# Designing a nanobody against a DUF5062 family protein

Target, a DUF5062 family protein from Photobacterium damselae: MNKMKNEAKLIKKALELGFSYAKQQGYGDLDKSVPANYRVEIIYRMLVECKQITPLAVDQEDSIHMKHKLAIWISRLLPPEHELLQ

Starting nanobody, numbered sequentially along the chain: DVQLVESGGGLVQAGGSLRLSCAASGFTFSYSSMYWGRQAPGKGREWVSDIGYDGSEIYYASSVKGRFTISRDNAKNTLYLQMNNLKPEDTALYYCVKLLHVTPGRADAVWGQGTQVTVSS

Co-folded model of the target and the binder:
């Protein structure tokens, strides 16, 4: 697995957009005080449920791979000239 | 119906400042990530800046970074763009954008009609 440029910042933007999407779809508010790994997992599972991303293989379903999936997801949504994609 | 109404544009001398506003209605503004775009005469649309639903995760195009500041007031359902040290190349129609729905490979958007900014040299 190759990490993306700015992957940590991409993950933060992905969580922001994921929470925005969750609120609009009627999922409850996510408590931002929970550890980051739980926030990543909740958004990952929601995106799989809503068919926005494909699920990881069972033996790869861990925090590192979930974070990478979110980074890939957001990189496809941002404008190509976006600061995080430079 | 989603409505985005931009205001605050006008004619300004180079080096001047303007503050754009985008009044939002027809949706829950505080749930939506927002951005400003612009389109100069004869050119394609350009992303300028975005801001997360809660005011976090703010980013800027390199051409405006350090001069423009995006902000939002969720209590007033309003998005702002403070533009300082304006240059003739900032001349454009400025519009705000709401993300309505995230789909694989793209985000669907609703665009305002825009407000004209003209910077004279």
């Amino acid at each position: 697995m190759n990490k993306m440029k700015n992957e940590a910042k991409l993950i933060k933007k992905a969580l922001e957009l994921g929470f925005s999407y969750a609120k609009q779809q009627g999922y409850g508010d996510l408590d931002k005080s929970v550890p980051a790994n739980y926030r990543v997992e909740i958004i990952y599972r929601m995106l799989v449920e809503c068919k926005q991303i494909t699920p990881l293989a069972v033996d790869q379903e861990d925090s590192i791979h979930m974070k990478h999936k979110l980074a890939i997801w957001i990189s496809r949504l941002l404008p190509p000239e976006h600061e995080l994609l430079q | 119906d989603v409505q985005l109404v931009e205001s605050g544009g006008g004619l300004v001398q180079a080096g001047g400042s303007l503050r754009l506003s985008c009044a939002a209605s027809g949706f829950t503004f505080s749930y939506s990530s927002m951005y400003w775009g612009r389109q100069a005469p004869g050119k394609g649309r350009e992303w300028v800046s975005d801001i997360g639903y809660d005011g976090s995760e703010i980013y800027y195009a390199s051409s405006v970074k350090g001069r423009f500041t995006i902000s939002r007031d969720n209590a007033k359902n309003t998005l702002y763009l403070q533009m300082n040290n304006l240059k003739p190349e900032d001349t454009a129609l400025y519009y705000c954008v709401k993300l309505l729905h995230v789909t694989p490979g793209r985000a669907d958007a609703v665009w305002g009609q825009g407000t004209q900014v003209t910077v004279s040299s």

All structures and outcomes here are computed predictions, and none has been confirmed by experiment.

## CDR2 and the charged helical face

Problem: Round 1 combines G52N and E57S in CDR2 with L99F and L100A in CDR3. Gly52 and Glu57 lie by target Lys13 and Glu16, Leu99 rests on target Leu17, and Leu100 grazes target Gln24. How does the variant compare with the start?

Solution: It ranks far worse, with no reliable placement on the target, so the start remains the working design. Asparagine may crowd a space that suits glycine, or serine may lose glutamate's attraction to nearby lysines.

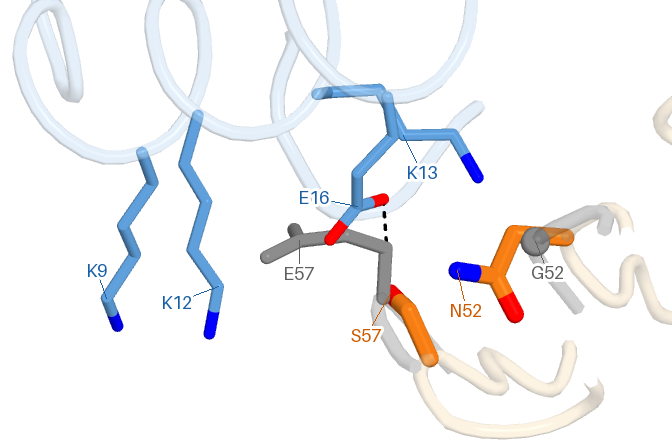
E57S and G52N near target Lys12, Lys13 and Glu16, with old side chains gray, new ones orange and target residues blue. Here and below, any dashes link polar atoms that lie close in one sampled model; the discussion ignores those that don't recur across predictions.

Problem: Binder Ser33 in CDR1 hydrogen-bonds to target Glu16, while Asp50 in CDR2 forms a salt bridge with target Lys13 and a hydrogen bond with target His82. What do S33Q and D50H do?

Solution: Predicted affinity falls sharply, and the pose becomes uncertain. Histidine removes the charge that paired with the lysine, and glutamine may be too long to replace serine.

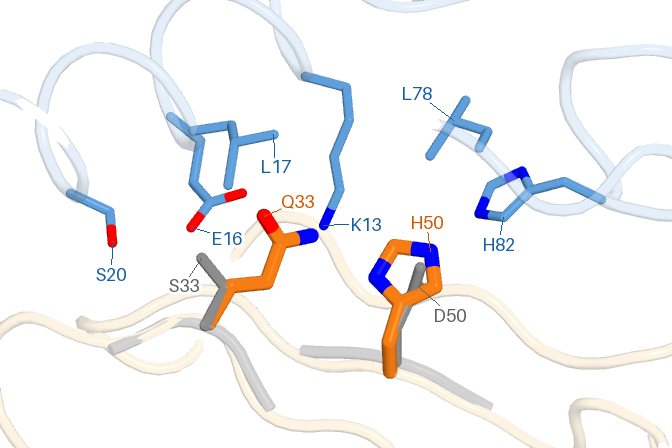
D50H and S33Q, overlaid on the earlier pose, near target Lys13, Glu16 and His82.

Problem: Round 3 makes I51D, D54E and E57H in CDR2 and P104S in CDR3. Ile51 skims target Lys13, Asp54 pairs with target Lys32, Glu57 lies against target Lys12 and Lys13, and Pro104 meets target Gln52. What follows?

Solution: The variant badly underperforms in silico and finds no convincing fit. Position 51 usually points into a nanobody's core, where a charge could disturb the loop, though any of these substitutions may contribute.

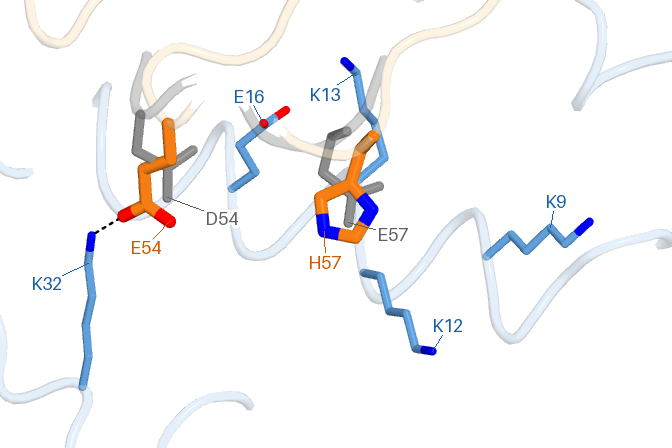
E57H and D54E near target Lys12, Lys13 and Lys32.

Problem: Next come Y53H in CDR2 and L99F, A107L and D108E in CDR3. Tyr53 spans target Glu16, Phe19, Ser20 and Lys23 and hydrogen-bonds to target Lys32. Leu99 touches target Leu17, Ala107 just reaches target Leu77, and Asp108 has no lasting partner. Which way does the ranking go?

Solution: This variant ranks better and becomes the working design. His53 keeps a backbone hydrogen bond to target Glu16 and adds one from its side chain. Phe99 stays on target Leu17, and Leu107 settles against target Leu77. The new bond and fuller hydrophobic packing are both plausible causes.

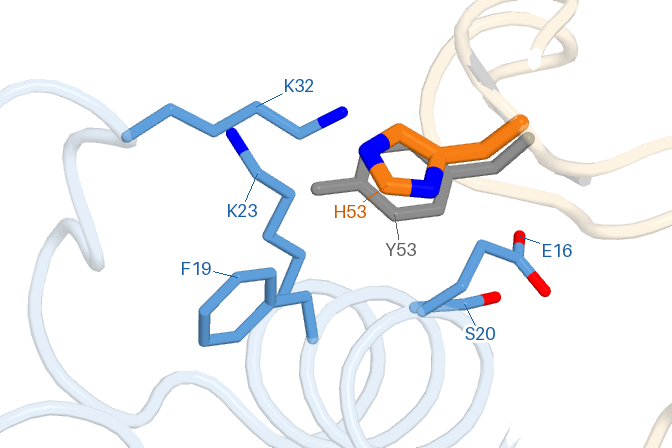
Y53H among target Glu16, Phe19, Ser20, Lys23 and Lys32.

Problem: S32Y, G52Y, V102L and G105K enlarge side chains in all three loops. Ser32 brushes target Ser20 and Gln24, Gly52 brushes target Lys13 and Glu16, Val102 leans on target Tyr21, and Gly105 is free of the target. What does the added bulk do?

Solution: The modelled interaction gets much weaker, leaving no dependable pose. Both replacements of Gly52 have accompanied large losses, which suggests little room there, although neither was tested alone.

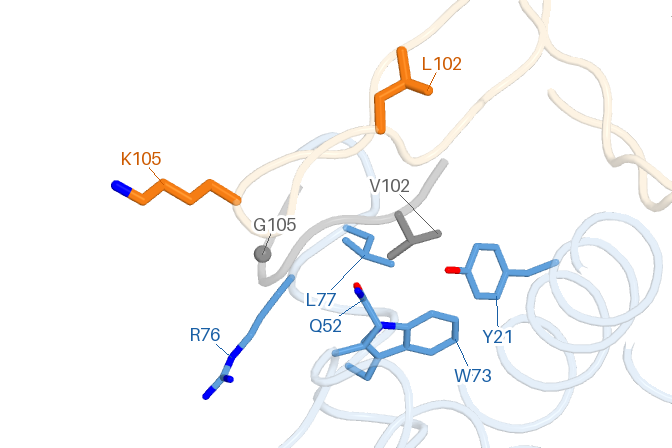
V102L and G105K, overlaid on the earlier pose, near target Tyr21, Trp73 and Leu77.

## The target's tail and neighbouring lysines

Problem: Binder Tyr59 in CDR2 lies along target His82, Glu83 and Leu84, near the end of that chain. Ser32 lightly touches target Ser20 and Gln24. How do S32T and Y59H fare?

Solution: Predicted affinity is essentially unchanged, and neither substitution is kept. Thr32 remains peripheral, while His59 holds the same tail residues and also meets target Lys13. Another flat, polar ring can apparently do tyrosine's job.

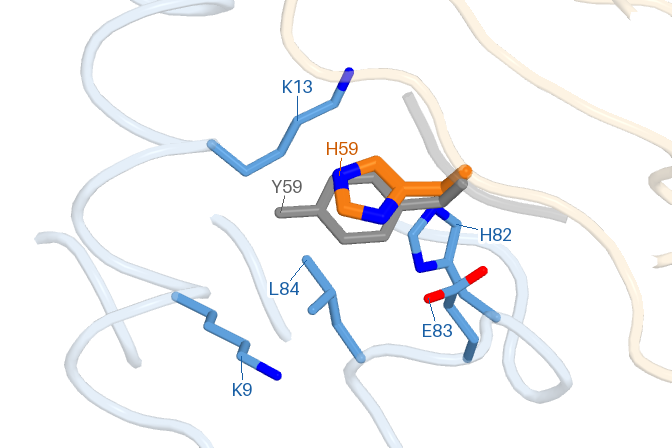
Y59H beside target Lys13, His82, Glu83 and Leu84.

Problem: Round 7 brings E57V, Y59G, T103Q and L107E. Glu57 contacts target Lys12, Lys13 and Glu16, Tyr59 covers the target's tail, Thr103 in CDR3 has no regular contact, and Leu107 sits on target Leu77. What is the effect?

Solution: The variant is predicted to bind far more weakly, and its position is unresolved. Glycine removes the ring from the tail, and glutamate puts a charge beside a hydrophobic residue. Either could be costly.

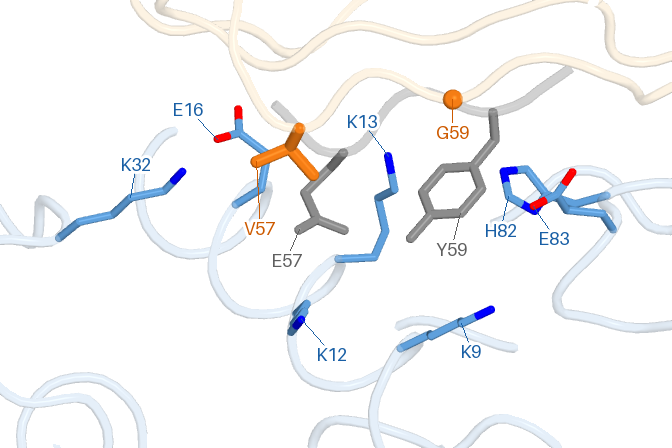
E57V and Y59G near target Lys13, Glu16, His82 and Glu83.

Problem: Consider D54Q, E57D, K98L and H101Y. Asp54 forms a salt bridge with target Lys32, and Glu57 adjoins target Lys12 and Lys13. In CDR3, Lys98 hydrogen-bonds to target Gln24, while His101 has no steady partner. Where does this set rank?

Solution: It ranks far worse, without a trustworthy complex. Glutamine cannot form the salt bridge, leucine's side chain cannot hydrogen-bond, and aspartate has less reach than glutamate, so several polar losses may add up.

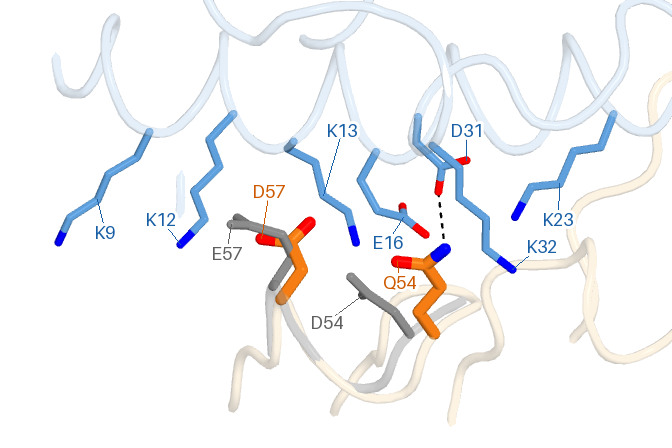
E57D and D54Q near target Lys12, Lys13, Asp31 and Lys32.

Problem: Binder Ser32 borders target Ser20, Ser33 bonds to target Glu16, Pro104 now has no stable contact, and Leu107 covers target Leu77. What happens with S32G, S33D, P104A and L107V?

Solution: Predicted affinity falls steeply, and no clear arrangement emerges. One likely cause is repulsion, since Asp33 would place a negative charge beside the target's glutamate.

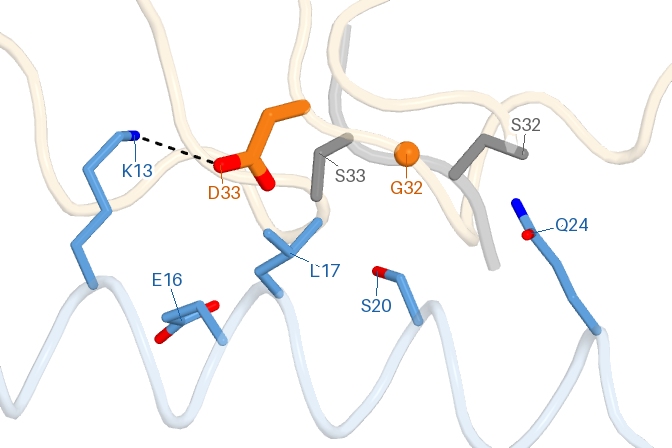
S33D and S32G near target Glu16, Leu17, Ser20 and Gln24.

## CDR3 and the centre of the interface

Problem: Round 10 pairs F99L with H101R. Phe99 presses on target Leu17, and His101 makes no sustained contact. How does the model respond?

Solution: The pair strongly underperforms in silico and cannot be placed reliably. Leucine offers less hydrophobic surface, and arginine adds positive charge against a lysine-rich target. The starting design did dock with Leu99, however, so the lost ring may not be the whole explanation.

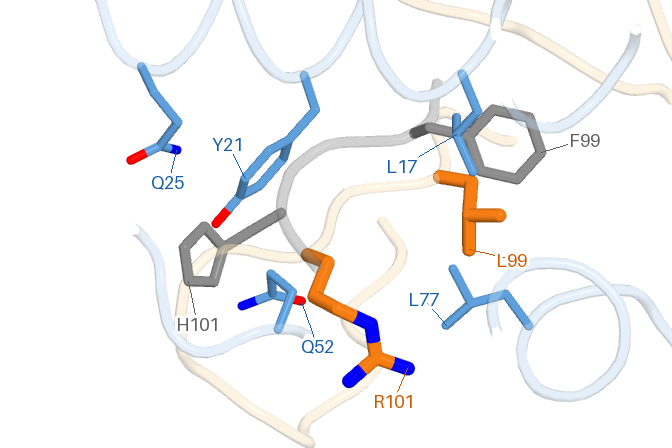
H101R and F99L near target Leu17, Tyr21 and Leu77.

Problem: Y59K replaces the ring lying on target His82, Glu83 and Leu84, while T103S, G105F and R106Y alter CDR3 residues with no persistent contacts. What results?

Solution: The modelled interaction gets far weaker, with no settled pose. Lysine lacks the flat face shared by tyrosine and histidine and may repel target Lys13. The other substitutions could also reshape CDR3.

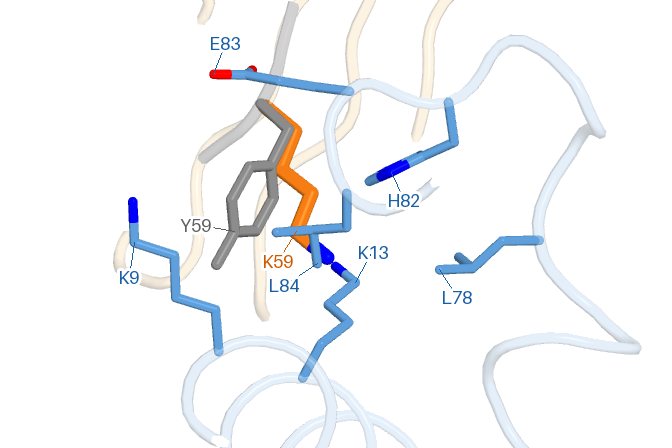
Y59K, overlaid on the earlier pose, near target Lys13, His82 and Glu83.

Problem: Binder Asp50 engages target Lys13 and His82, and Ser32 lies at the edge of target Ser20 and Gln24. S32N and D50E both preserve charge. How do they compare?

Solution: They rank far worse, and the complex is poorly defined. Together with round 2, this hints that position 50 needs aspartate's length as well as its charge, though Asn32 may share the blame.

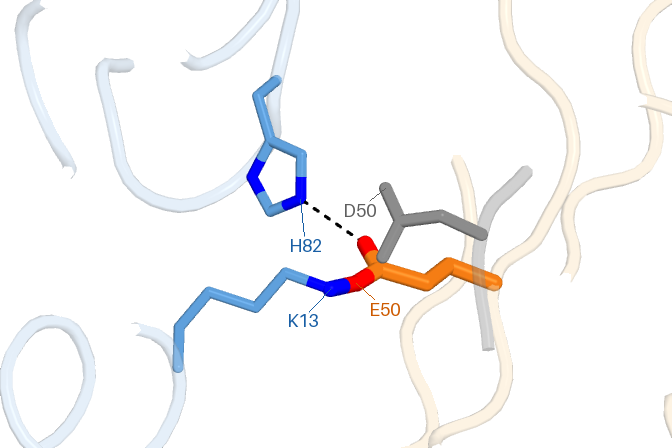
D50E beside target Lys13 and His82.

Problem: Round 13 makes H101Q and A109N, at CDR3 positions that have no consistent contact with the target. What would you expect?

Solution: Predicted affinity rises, and both substitutions join the working design. Gln101 only grazes target Gln24, and Asn109 stays unengaged. Nearby, binder Leu100 gains packing against target Leu77, while binder Lys98 loses its bond to target Gln24. The loop may have shifted favorably, since the new side chains' own contacts explain little.

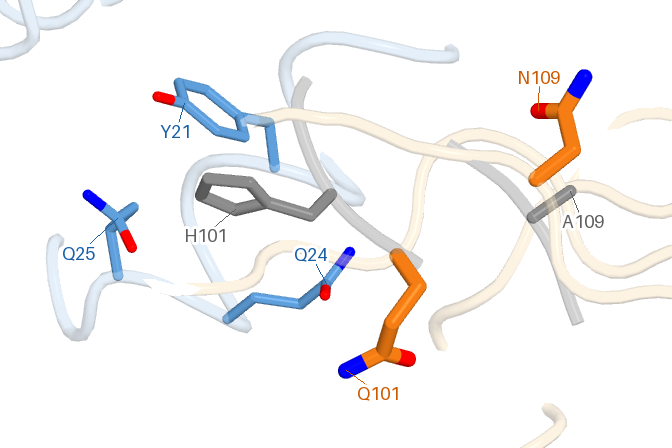
H101Q and A109N with target Tyr21, Gln24 and Gln25.

Problem: Binder Val102 now rests on target Tyr21 and Gln24 and bonds to the latter through its backbone. Pro104 has no firm contact. What comes of V102A and P104R?

Solution: The variant is predicted to bind more tightly and is carried forward. Ala102 preserves valine's contacts, Arg104 finds no steady partner, and binder Ser33 gains contact with target Leu17. A smaller side chain or release from proline's rigidity may let the nanobody seat more closely.

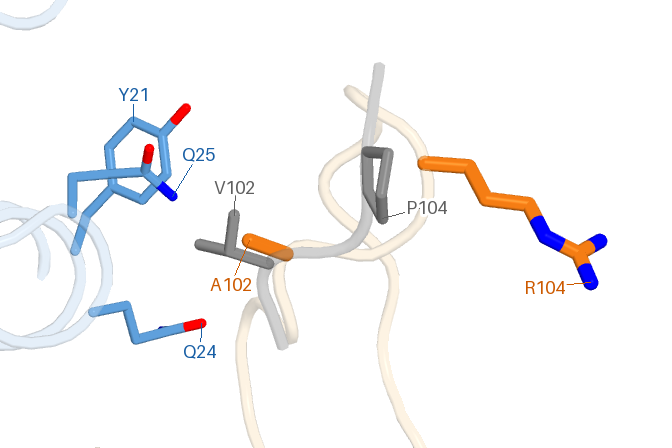
V102A and P104R with target Tyr21, Gln24 and Gln25.

## Around target Phe19 and Tyr21

Problem: Round 15 applies Y31F, H53Y, L100P and A102V. Tyr31 in CDR1 touches target Phe19 and Lys23, and His53 bonds to target Glu16. Leu100 covers target Leu17 and Leu77, and both it and Ala102 make backbone bonds to target Gln24. How does this combination do?

Solution: It ranks far worse. Pro100 hardly reaches the target, both backbone bonds to target Gln24 disappear, and Phe31 leaves target Phe19. Tyr53 regains its broad packing but lacks histidine's side-chain bond to target Glu16. Proline is a reasonable suspect, because it restricts the backbone and has no amide hydrogen to donate.

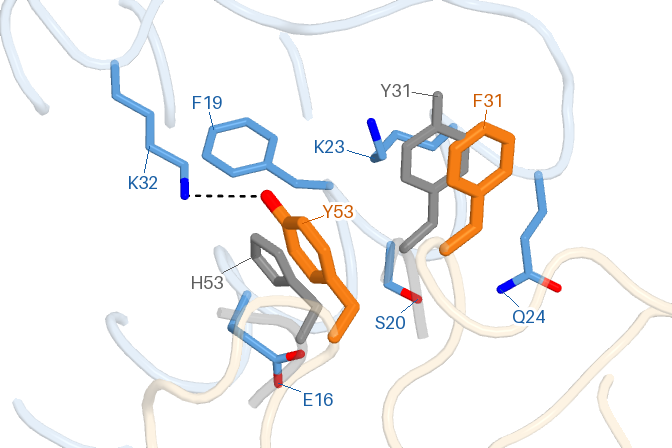
H53Y and Y31F near target Glu16, Phe19, Lys23 and Gln24.

Problem: Y31Q and Y59N exchange rings for amides. Tyr31 lies on target Phe19 and Lys23, and Tyr59 on the target's tail. What does the exchange bring?

Solution: Predicted affinity falls a long way, and no credible pose remains. Amides can hydrogen-bond, but probably cannot replace the broad packing surfaces of these rings.

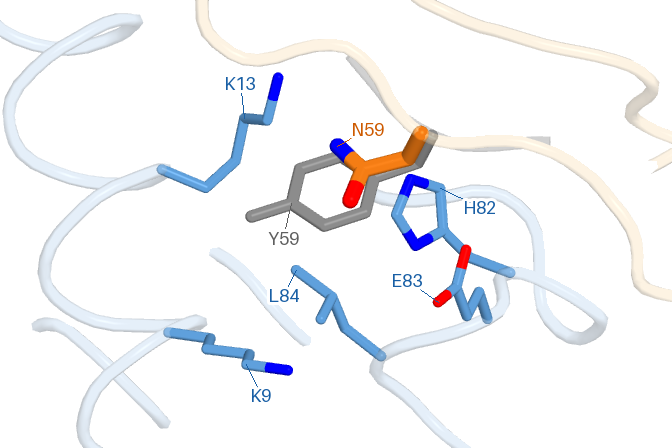
Y59N near target Lys13, His82, Glu83 and Leu84.

Problem: Binder Asp54 now only skims target Lys32, while Leu100 lies against target Leu17 and Leu77. What do D54Q and L100Y change?

Solution: The pair underperforms in silico and is dropped. Gln54 hydrogen-bonds to target Asp31. Tyr100 bonds to the backbone of target Leu17 and touches target Tyr21, but gives up target Leu77. The backbone bonds from binder positions 100 and 102 to target Gln24 also vanish, suggesting that the larger ring displaces the loop at a cost the new bonds do not repay.

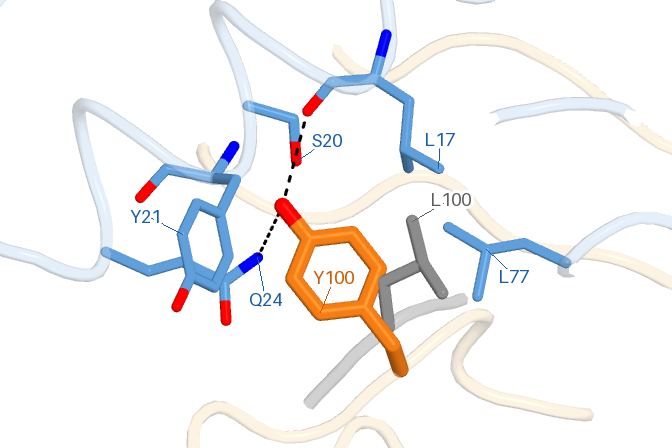
L100Y among target Leu17, Tyr21, Gln24 and Leu77.

Problem: Binder Ala102 sits against target Tyr21 and Gln24, and Asn109 has no lasting contact. How do A102V and N109S perform?

Solution: The modelled interaction gets much weaker. Val102 keeps alanine's contacts, yet binder Ser33 loses target Leu17 and binder Leu100 loses target Leu77. This mirrors round 14 and supports a preference for alanine, although position 109 could also influence the loop's shape.

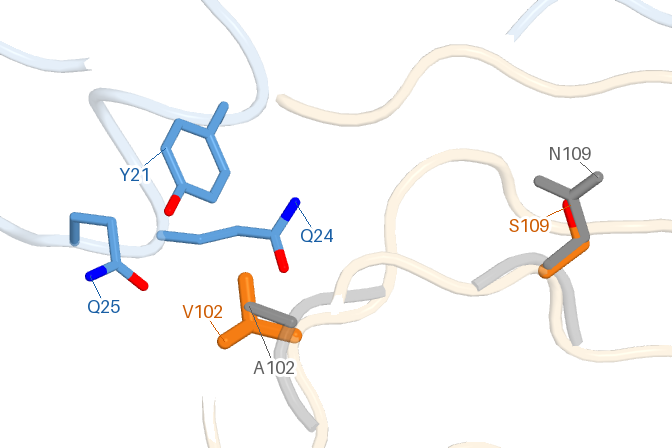
A102V and N109S with target Tyr21, Gln24 and Gln25.

## The whole interface

The best design comes from round 14 and ranks far better than the start, with a confidently predicted interface. It carries Y53H, L99F, H101Q, V102A, P104R, A107L, D108E and A109N.

Final sequence: DVQLVESGGGLVQAGGSLRLSCAASGFTFSYSSMYWGRQAPGKGREWVSDIGHDGSEIYYASSVKGRFTISRDNAKNTLYLQMNNLKPEDTALYYCVKFLQATRGRLENVWGQGTQVTVSS

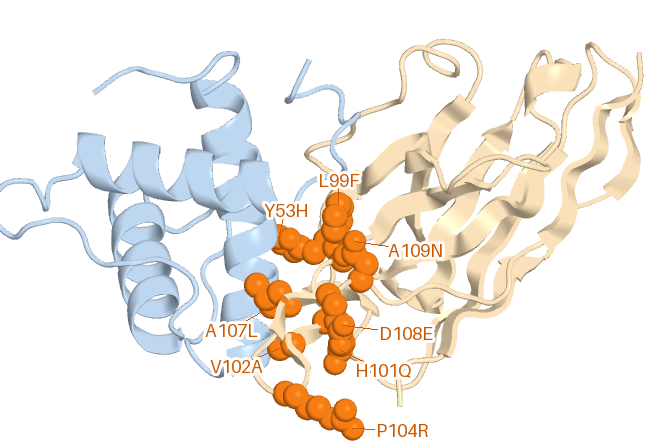
The final complex, with the target pale blue, the binder pale orange and side chains that differ from the start as orange spheres.

On the target's charged face, the predictions favor closely fitted polar groups: Asp50 for target Lys13 and His82, Ser33 and His53 for target Glu16, and Glu57 beside target Lys12. They favor rings at binder position 31, against target Phe19 and Lys23, and at position 59, where tyrosine or histidine covers the tail. Framework residues Trp47, Tyr60 and Lys65 also hold that tail, but were never varied.

In CDR3, the predictions favor hydrophobic side chains: Phe99 on target Leu17, Leu78 and Pro79, Leu100 on target Leu17 and Leu77, and Leu107 on target Tyr21. A small Ala102 suits the stretch whose backbone bonds to target Gln24.

Substitutions always came in groups, so individual preferences remain inferences. The pattern argues against bulk at binder position 52, an acid or longer side chain at 33, replacing Asp50 or Glu57, removing the rings at 31 and 59, and proline or tyrosine at 100.